# Nanobody mutations at the surface of a nucleotidyltransferase domain

Target, a TACK group nucleotidyltransferase domain-containing protein: MSLEKIKEPYRSLIEKLLDLLLSKLGDKLVSVIVYGSVARGSARKDSDIDLLIIAESLPKSRMMRQKLFLSIEGNLEPLMNDLWDKGFYLDFSPIMLSPEEASKIRPIYLDMVEDSIILYDKNGFFKSRLNGVT

Starting nanobody: QVQLQESGGGLVQPGGSLRLSCAASGSIYYFYRMGWYRQDPGKGRELVALIRGIYRTNYAGSVKGRFTISRDNAKNTVYLEMSSLKPEDTAVYYCNAKPGFYYGPPENFWGQGTQVTVSS

The two are predicted to dock like this:
Amino acid sequence: MSLEKIKEPYRSLIEKLLDLLLSKLGDKLVSVIVYGSVARGSARKDSDIDLLIIAESLPKSRMMRQKLFLSIEGNLEPLMNDLWDKGFYLDFSPIMLSPEEASKIRPIYLDMVEDSIILYDKNGFFKSRLNGVT
Amino acid sequence: QVQLQESGGGLVQPGGSLRLSCAASGSIYYFYRMGWYRQDPGKGRELVALIRGIYRTNYAGSVKGRFTISRDNAKNTVYLEMSSLKPEDTAVYYCNAKPGFYYGPPENFWGQGTQVTVSS
Repeated sequence: MSLEKIKEPYRSLIEKLLDLLLSKLGDKLVSVIVYGSVARGSARKDSDIDLLIIAESLPKSRMMRQKLFLSIEGNLEPLMNDLWDKGFYLDFSPIMLSPEEASKIRPIYLDMVEDSIILYDKNGFFKSRLNGVT
Repeated sequence: QVQLQESGGGLVQPGGSLRLSCAASGSIYYFYRMGWYRQDPGKGRELVALIRGIYRTNYAGSVKGRFTISRDNAKNTVYLEMSSLKPEDTAVYYCNAKPGFYYGPPENFWGQGTQVTVSS
């Protein structure tokens, strides 16, 4: 249902990414949130897709988190290339946090209170943190 | 704080080639994404090419097959090899870097730009 708030071509691309995150991370996946211009419905053809991903057992190293995300996103490469050929110069802009890291109140959560779209939220983990901001 | 400095711009005839360089003041190994953008006077900045991670590249349709982006982490430098240049490629070219997995508001680093002019 929340995916229906997202316009094409972002919706189909994000849906496939969510499926890949669930497949790769399984029960370790805690939350997936879209924010920024895509969530507001104001994205341009060259807008990034801003994501917050919360998962257990993430590597401590930012470099290893980058490698993990790129390994998951790599399965979307044919679709991404097709969108680029159609003039949609989009890219993912992920933030990946552990549940412990995400439990702290963060300035970026203030930007998400009004305009974010929660795609996945195991046991209301992220929703509870947003309530603590307000 | 990372600073980016472009070089290699200039005047070239149609069909010619140029190599743009973007030198970083610190290690670029940690940047998730680096890229080149360009801007005509009075218009918005347009994406030209991206490189993500080690070797995942994407190109705007107007430059695909003519431009090649690459990175040399040992030299802390990103390159844009431009060939078969057209008058439409005339613009100020900007280097961009984005750190991966940022905890605060997204942060982009931009260079000052280098002029490329393609004319007879």

The site spans a target helix carrying M63, Q66, L70, E73, N81 and W84, strand residues around P94, and loops bearing D48, Y89 and D91. The nanobody meets it with all three CDRs and part of its framework. Numbering is sequential along each chain rather than by an antibody scheme.

All structures and effects on binding are computational predictions, and none is measured. Mutations are always in the nanobody, and each round is compared with the best design so far, initially the starting sequence.

## 1. R33H, F101Y, G104V

If tested, R33H, F101Y and G104V together should come out far behind the starting design. Originally, R33 forms salt bridges with target D48 and D91, F101 rests against target F69, P94 and M96, and G104 grazes the surface. The variant has no reliable pose. Losing the arginine's charge may matter, but its effect is not isolated.

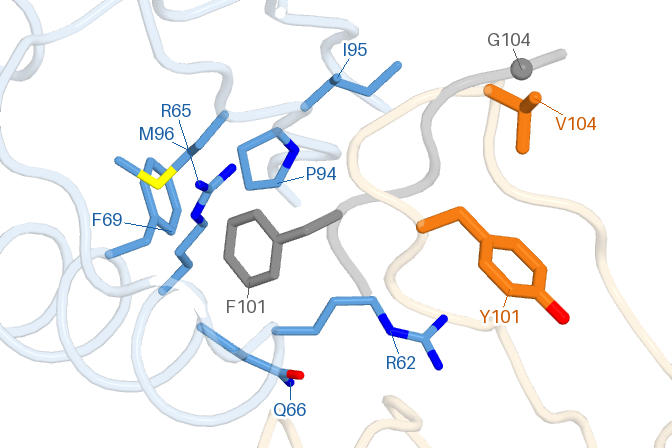
F101Y and G104V near target F69, P94 and I95, with old side chains gray, new ones orange and target residues blue. Here and below, any dashes link polar atoms that lie close in one sampled model; only those that persist from model to model count as bonds in the text.

## 2. Y32R, K98R, F101Y

The predicted affinity with Y32R, K98R and F101Y trails far behind the best design so far. In CDR1, Y32 lies against target Q66, F69, L70 and P94, a largely nonpolar patch that may accommodate arginine poorly. K98 pairs with target D48, and F101 shares the nonpolar patch. The mutant's placement is too uncertain to assign new contacts.

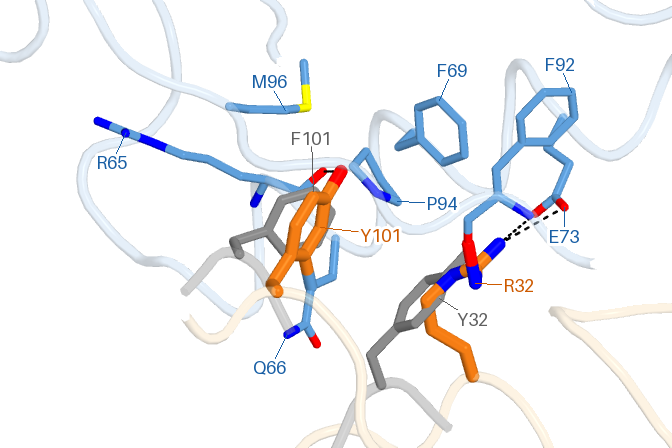
F101Y and Y32R beside target Q66, F69 and P94.

## 3. Y32H

The sequence containing Y32H is predicted to bind more loosely, and its pose is unresolved. Histidine is smaller and more polar than tyrosine, so it plausibly covers target F69 and L70 less well.

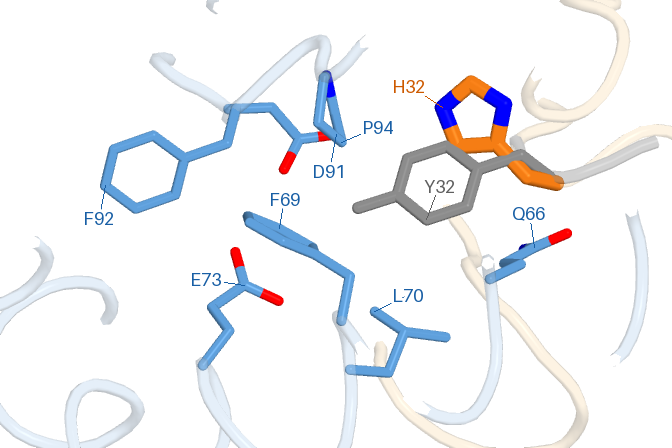
Y32H with target Q66, F69, L70 and P94.

## 4. R52F, Y103W

In a test, R52F with Y103W should fall well behind the best design so far. No dependable pose emerges. Phenylalanine cannot reproduce the salt bridges from R52 in CDR2 to target E73 and D91. Tryptophan lacks the hydroxyl of Y103, which hydrogen-bonds to target E101. Either change could be responsible.

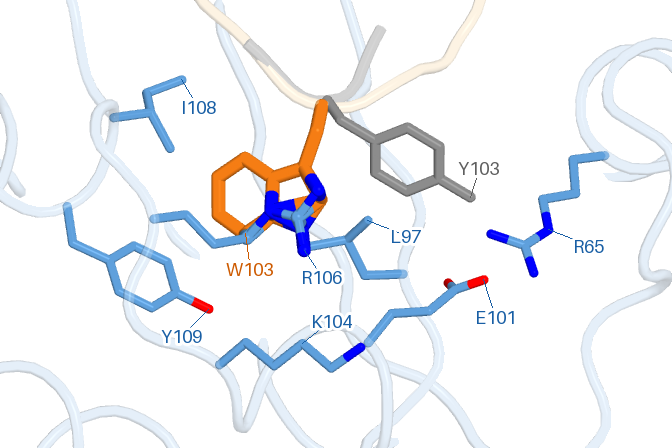
Y103W near target L97 and E101.

## 5. Y32G, G53V

The computed affinity with Y32G and G53V roughly equals that of the best design so far, which is retained. G32 only brushes target Q66, but V53 reaches target M63 and nanobody I54 settles against target L70. These hydrophobic gains may offset the missing ring.

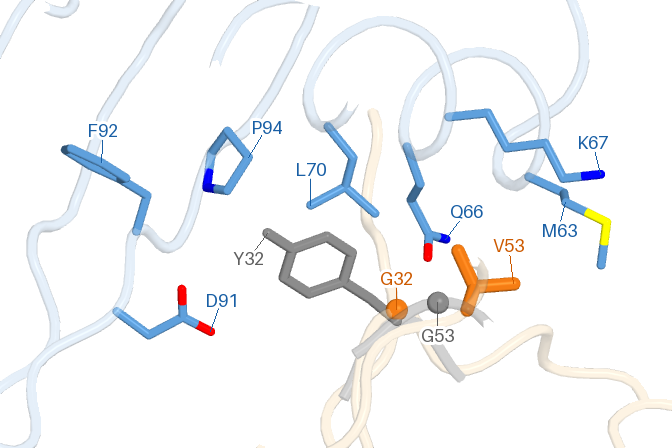
Y32G and G53V near target M63, Q66 and L70.

## 6. Y32D

The Y32D variant is expected to bind more loosely, and cannot be placed with confidence. Aspartate replaces a ring with a negative charge beside target F69 and L70, where shedding water is probably costly.

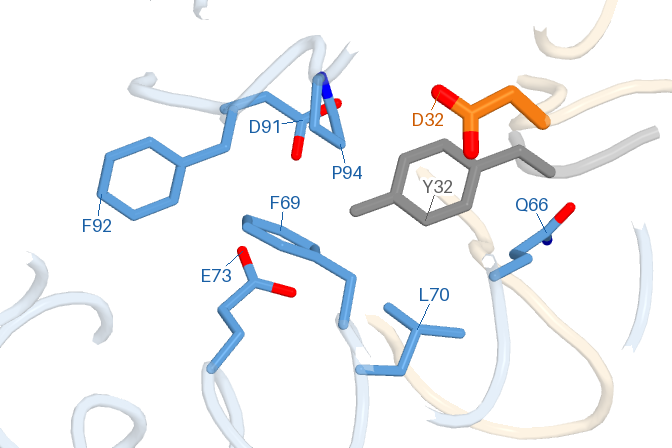
Y32D among target F69, L70, E73 and D91.

## 7. R33E, Y59W, F101K

Combined, R33E, Y59W and F101K should come out far behind the best design so far. The pose is uncertain, but glutamate at 33 would likely repel target D48 and D91, and lysine brings charge to the patch F101 covers. Y59 scarcely reaches target W84, so its part is unclear.

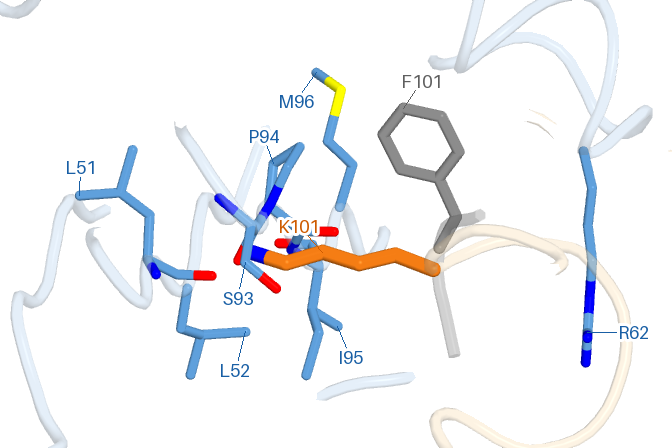
F101K near target P94, I95 and M96, with the variant laid onto the earlier design's pose.

## 8. Y32Q, Y59W, Y103D

Predicted affinity with Y32Q, Y59W and Y103D trails the best design so far. New contacts cannot be assigned reliably. Both Y32 and Y103 lose rings that contact the target, and aspartate at 103 could repel target E101.

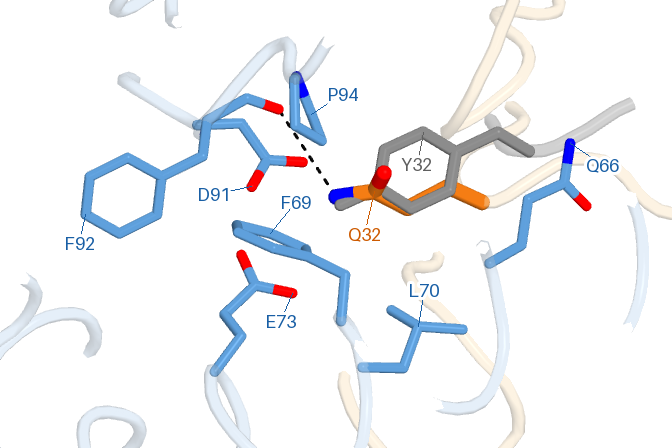
Y32Q with target Q66, F69 and L70.

## 9. F31W, R56Q, Y59R

The sequence containing F31W, R56Q and Y59R is modelled to bind about as tightly as the best design so far, and is not kept. Position 31 stays peripheral. Q56 preserves the hydrogen bond to the target L70 backbone but loses the salt bridge to target E73, while R59 gains one to target D85. The exchange may roughly balance.

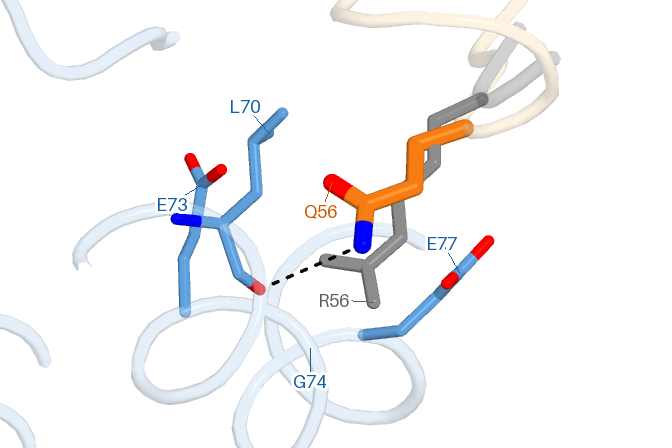
R56Q beside target L70 and E73.

## 10. Y32H, G100R, G104D

If tested, Y32H with G100R and G104D should finish behind the best design so far. Both CDR3 glycines originally skim the target, and no convincing pose results with charged replacements. Y32H is unfavorable alone, so the other mutations' effects remain unknown.

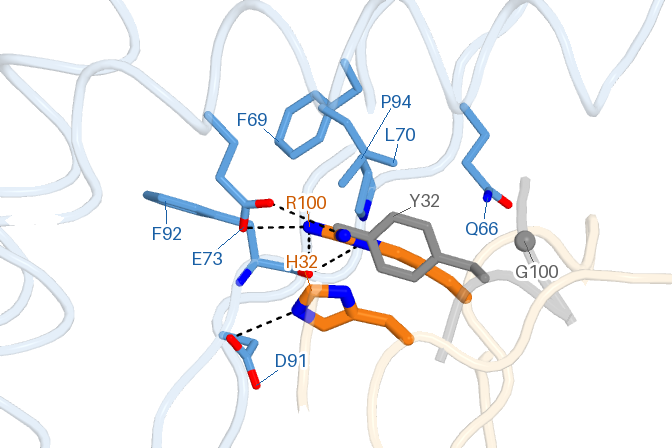
Y32H and G100R with target Q66, F69 and L70.

## 11. R52E, F101Q

The affinity computed for R52E with F101Q falls far short of the best design so far. The variant's position is unresolved. Reversing the charge at 52 probably turns attraction to target E73 and D91 into repulsion, although losing the F101 ring may also contribute.

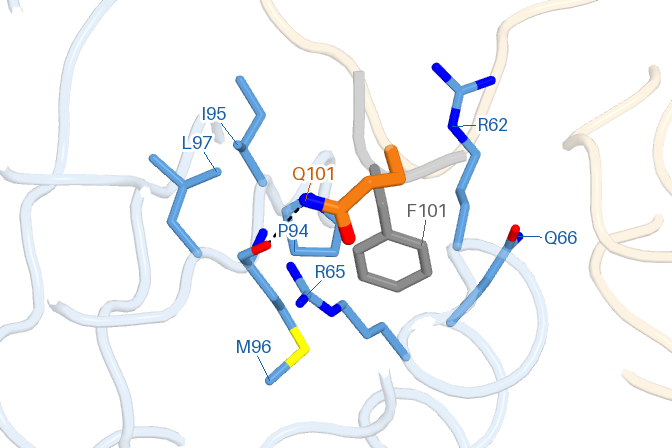
F101Q near target Q66, P94 and M96.

## 12. Y32F, R56I, F101G

The variant carrying Y32F, R56I and F101G is predicted to bind more loosely. F32 keeps contact with target Q66 and L70 but not F69 or P94. I56 gives up the arginine's bonds to target L70 and E73, and G101 merely grazes target I95. These losses cannot be weighed separately.

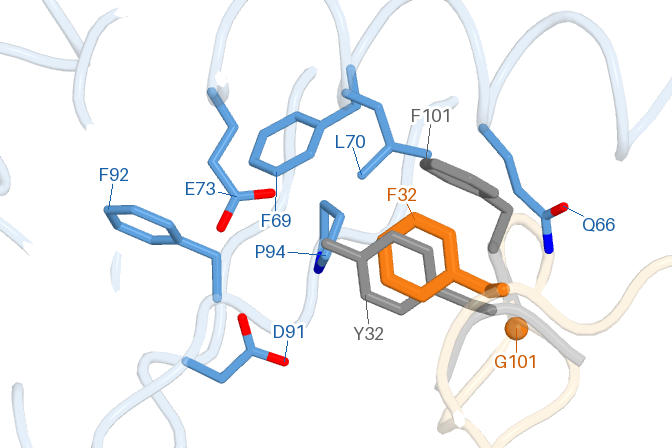
Y32F and F101G near target Q66, F69 and P94.

## 13. F101W

On testing, F101W should come out behind the best design so far. The larger ring adds target R62 and I95 but leaves Q66 and M96, and nanobody Y32 loses target P94. This suggests that extra bulk disturbs the neighboring fit.

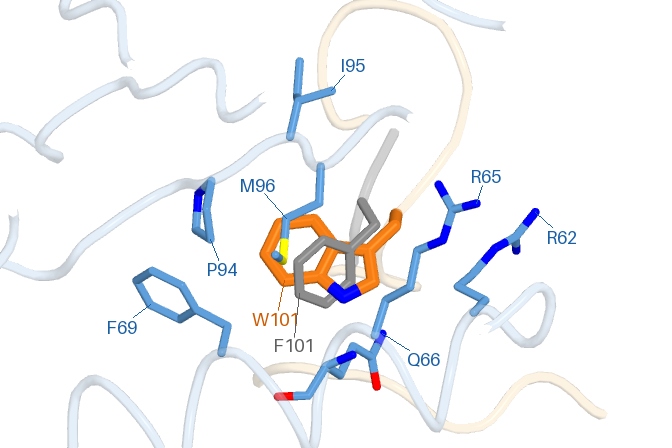
F101W among target R62, F69, P94 and I95.

## 14. N58R, Y102G

Predicted affinity with N58R and Y102G exceeds that of the best design so far, and both are carried forward. In CDR2, N58 hydrogen-bonds to target N81 and lies against W84. Arginine keeps both, while its length and charge add contact with target M80 and a salt bridge to E77. Position 102 is marginal before and after. The contacts point toward R58, though this round does not isolate it.

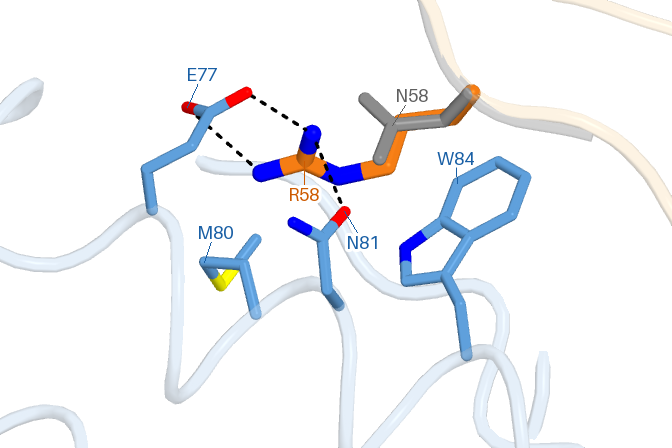
N58R with target E77, M80, N81 and W84.

## 15. I54N

The sequence containing I54N is expected to bind more tightly and becomes the best design so far. I54 has no persistent target contact, whereas N54 and its neighbor R52 now rest against target L70. Nanobody Y29 loses target M63, however, and Y30 and R56 lose hydrogen bonds. CDR2 may seat better, but these mixed changes do not clearly explain the gain.

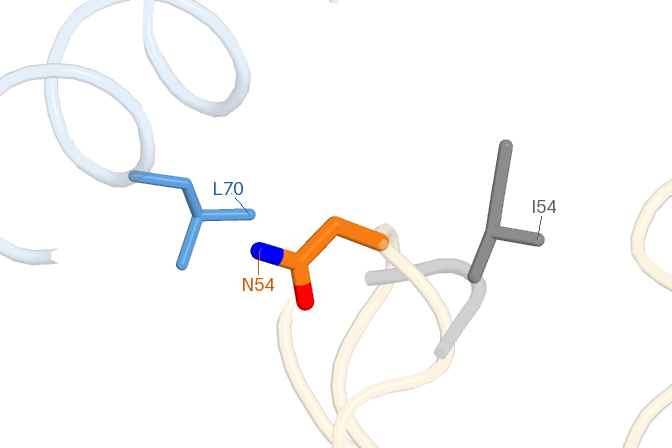
I54N beside target L70.

## 16. R58V

If tested, R58V should land far behind the best design so far. Valine still touches target W84 but loses E77 and M80, and the backbone hydrogen bond from nanobody G61 to target Y89 disappears. This single change supports a need for arginine's reach and charge.

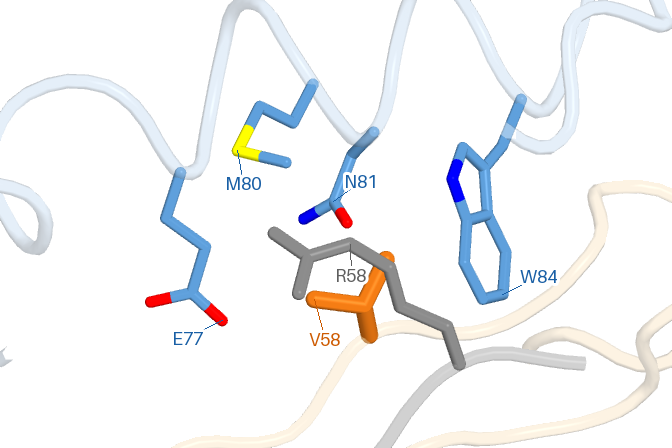
R58V with target E77, M80 and W84.

## 17. Y103P

The modelled affinity with Y103P trails the best design so far. Y103 lies along target L97, E101 and I105 and hydrogen-bonds to E101, whereas proline makes only glancing contacts. Lost coverage is a likely cause, and proline may also constrain CDR3.

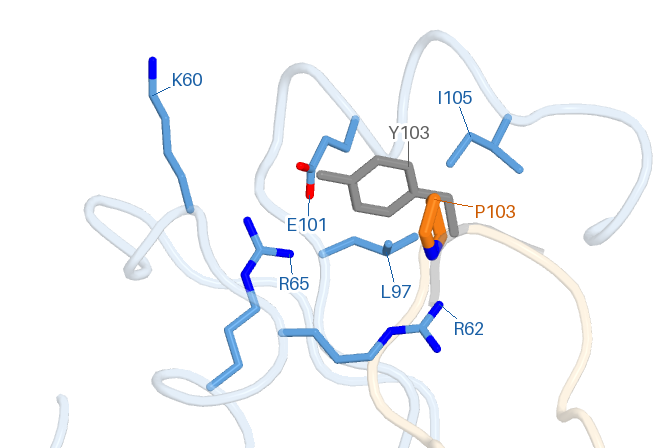
Y103P near target L97, E101 and I105.

## 18. R52K, G53L, F101G

The sequence containing R52K, G53L and F101G is predicted to bind more tightly, and all three are kept. K52 preserves the salt bridges to target E73 and D91. L53 reaches target M63, as valine does in round 5, and nanobody Y29 regains that contact. G101 trades the ring's packing for a backbone hydrogen bond to target Q66. F101G also appears in the unfavorable round 12, so its value may depend on context, and no single mutation can be credited.

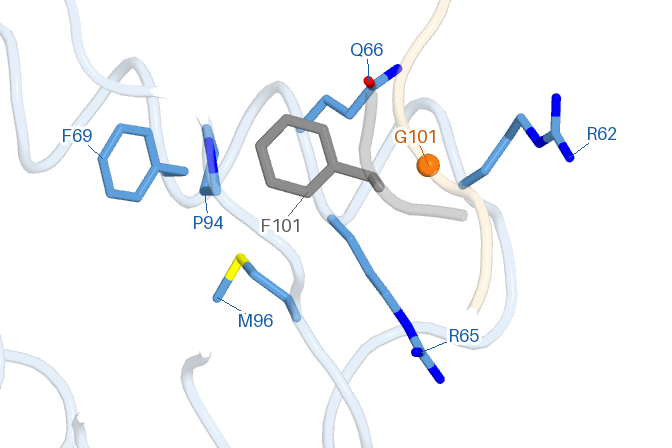
F101G near target Q66, F69 and P94.

## What the predictions favor

Best design overall: QVQLQESGGGLVQPGGSLRLSCAASGSIYYFYRMGWYRQDPGKGRELVALIKLNYRTRYAGSVKGRFTISRDNAKNTVYLEMSSLKPEDTAVYYCNAKPGGGYGPPENFWGQGTQVTVSS

This design carries R52K, G53L, I54N, N58R, F101G and Y102G. Its interface is modelled with confidence, and its predicted binding is far stronger than the starting nanobody's.

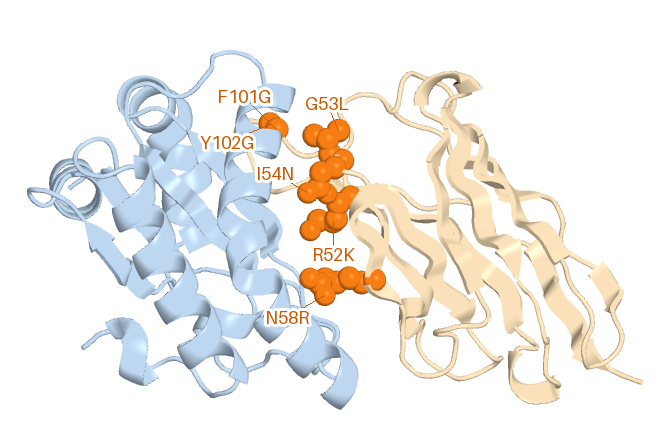
The final complex, with the target pale blue, the nanobody pale orange and side chains that differ from the start as orange spheres.

The predictions favor positive charge facing the target's acidic residues. The clearest case is arginine at nanobody position 58, spanning target E77, M80 and W84. Lysine or arginine at 52 pairs with target E73 and D91, and R33 with D48 and D91, although neither position is varied alone.

They also favor tyrosine at 32, over target F69, L70 and P94, and at 103, along target L97 and I105. Asparagine suits 54, and an aliphatic side chain at 53 plausibly helps by covering target M63. Position 101 need not be aromatic in the final context.

Changes to avoid include histidine or aspartate at 32, valine at 58, tryptophan at 101, proline at 103 and, on evidence from combined mutations only, removing or reversing the charge at 33 or 52.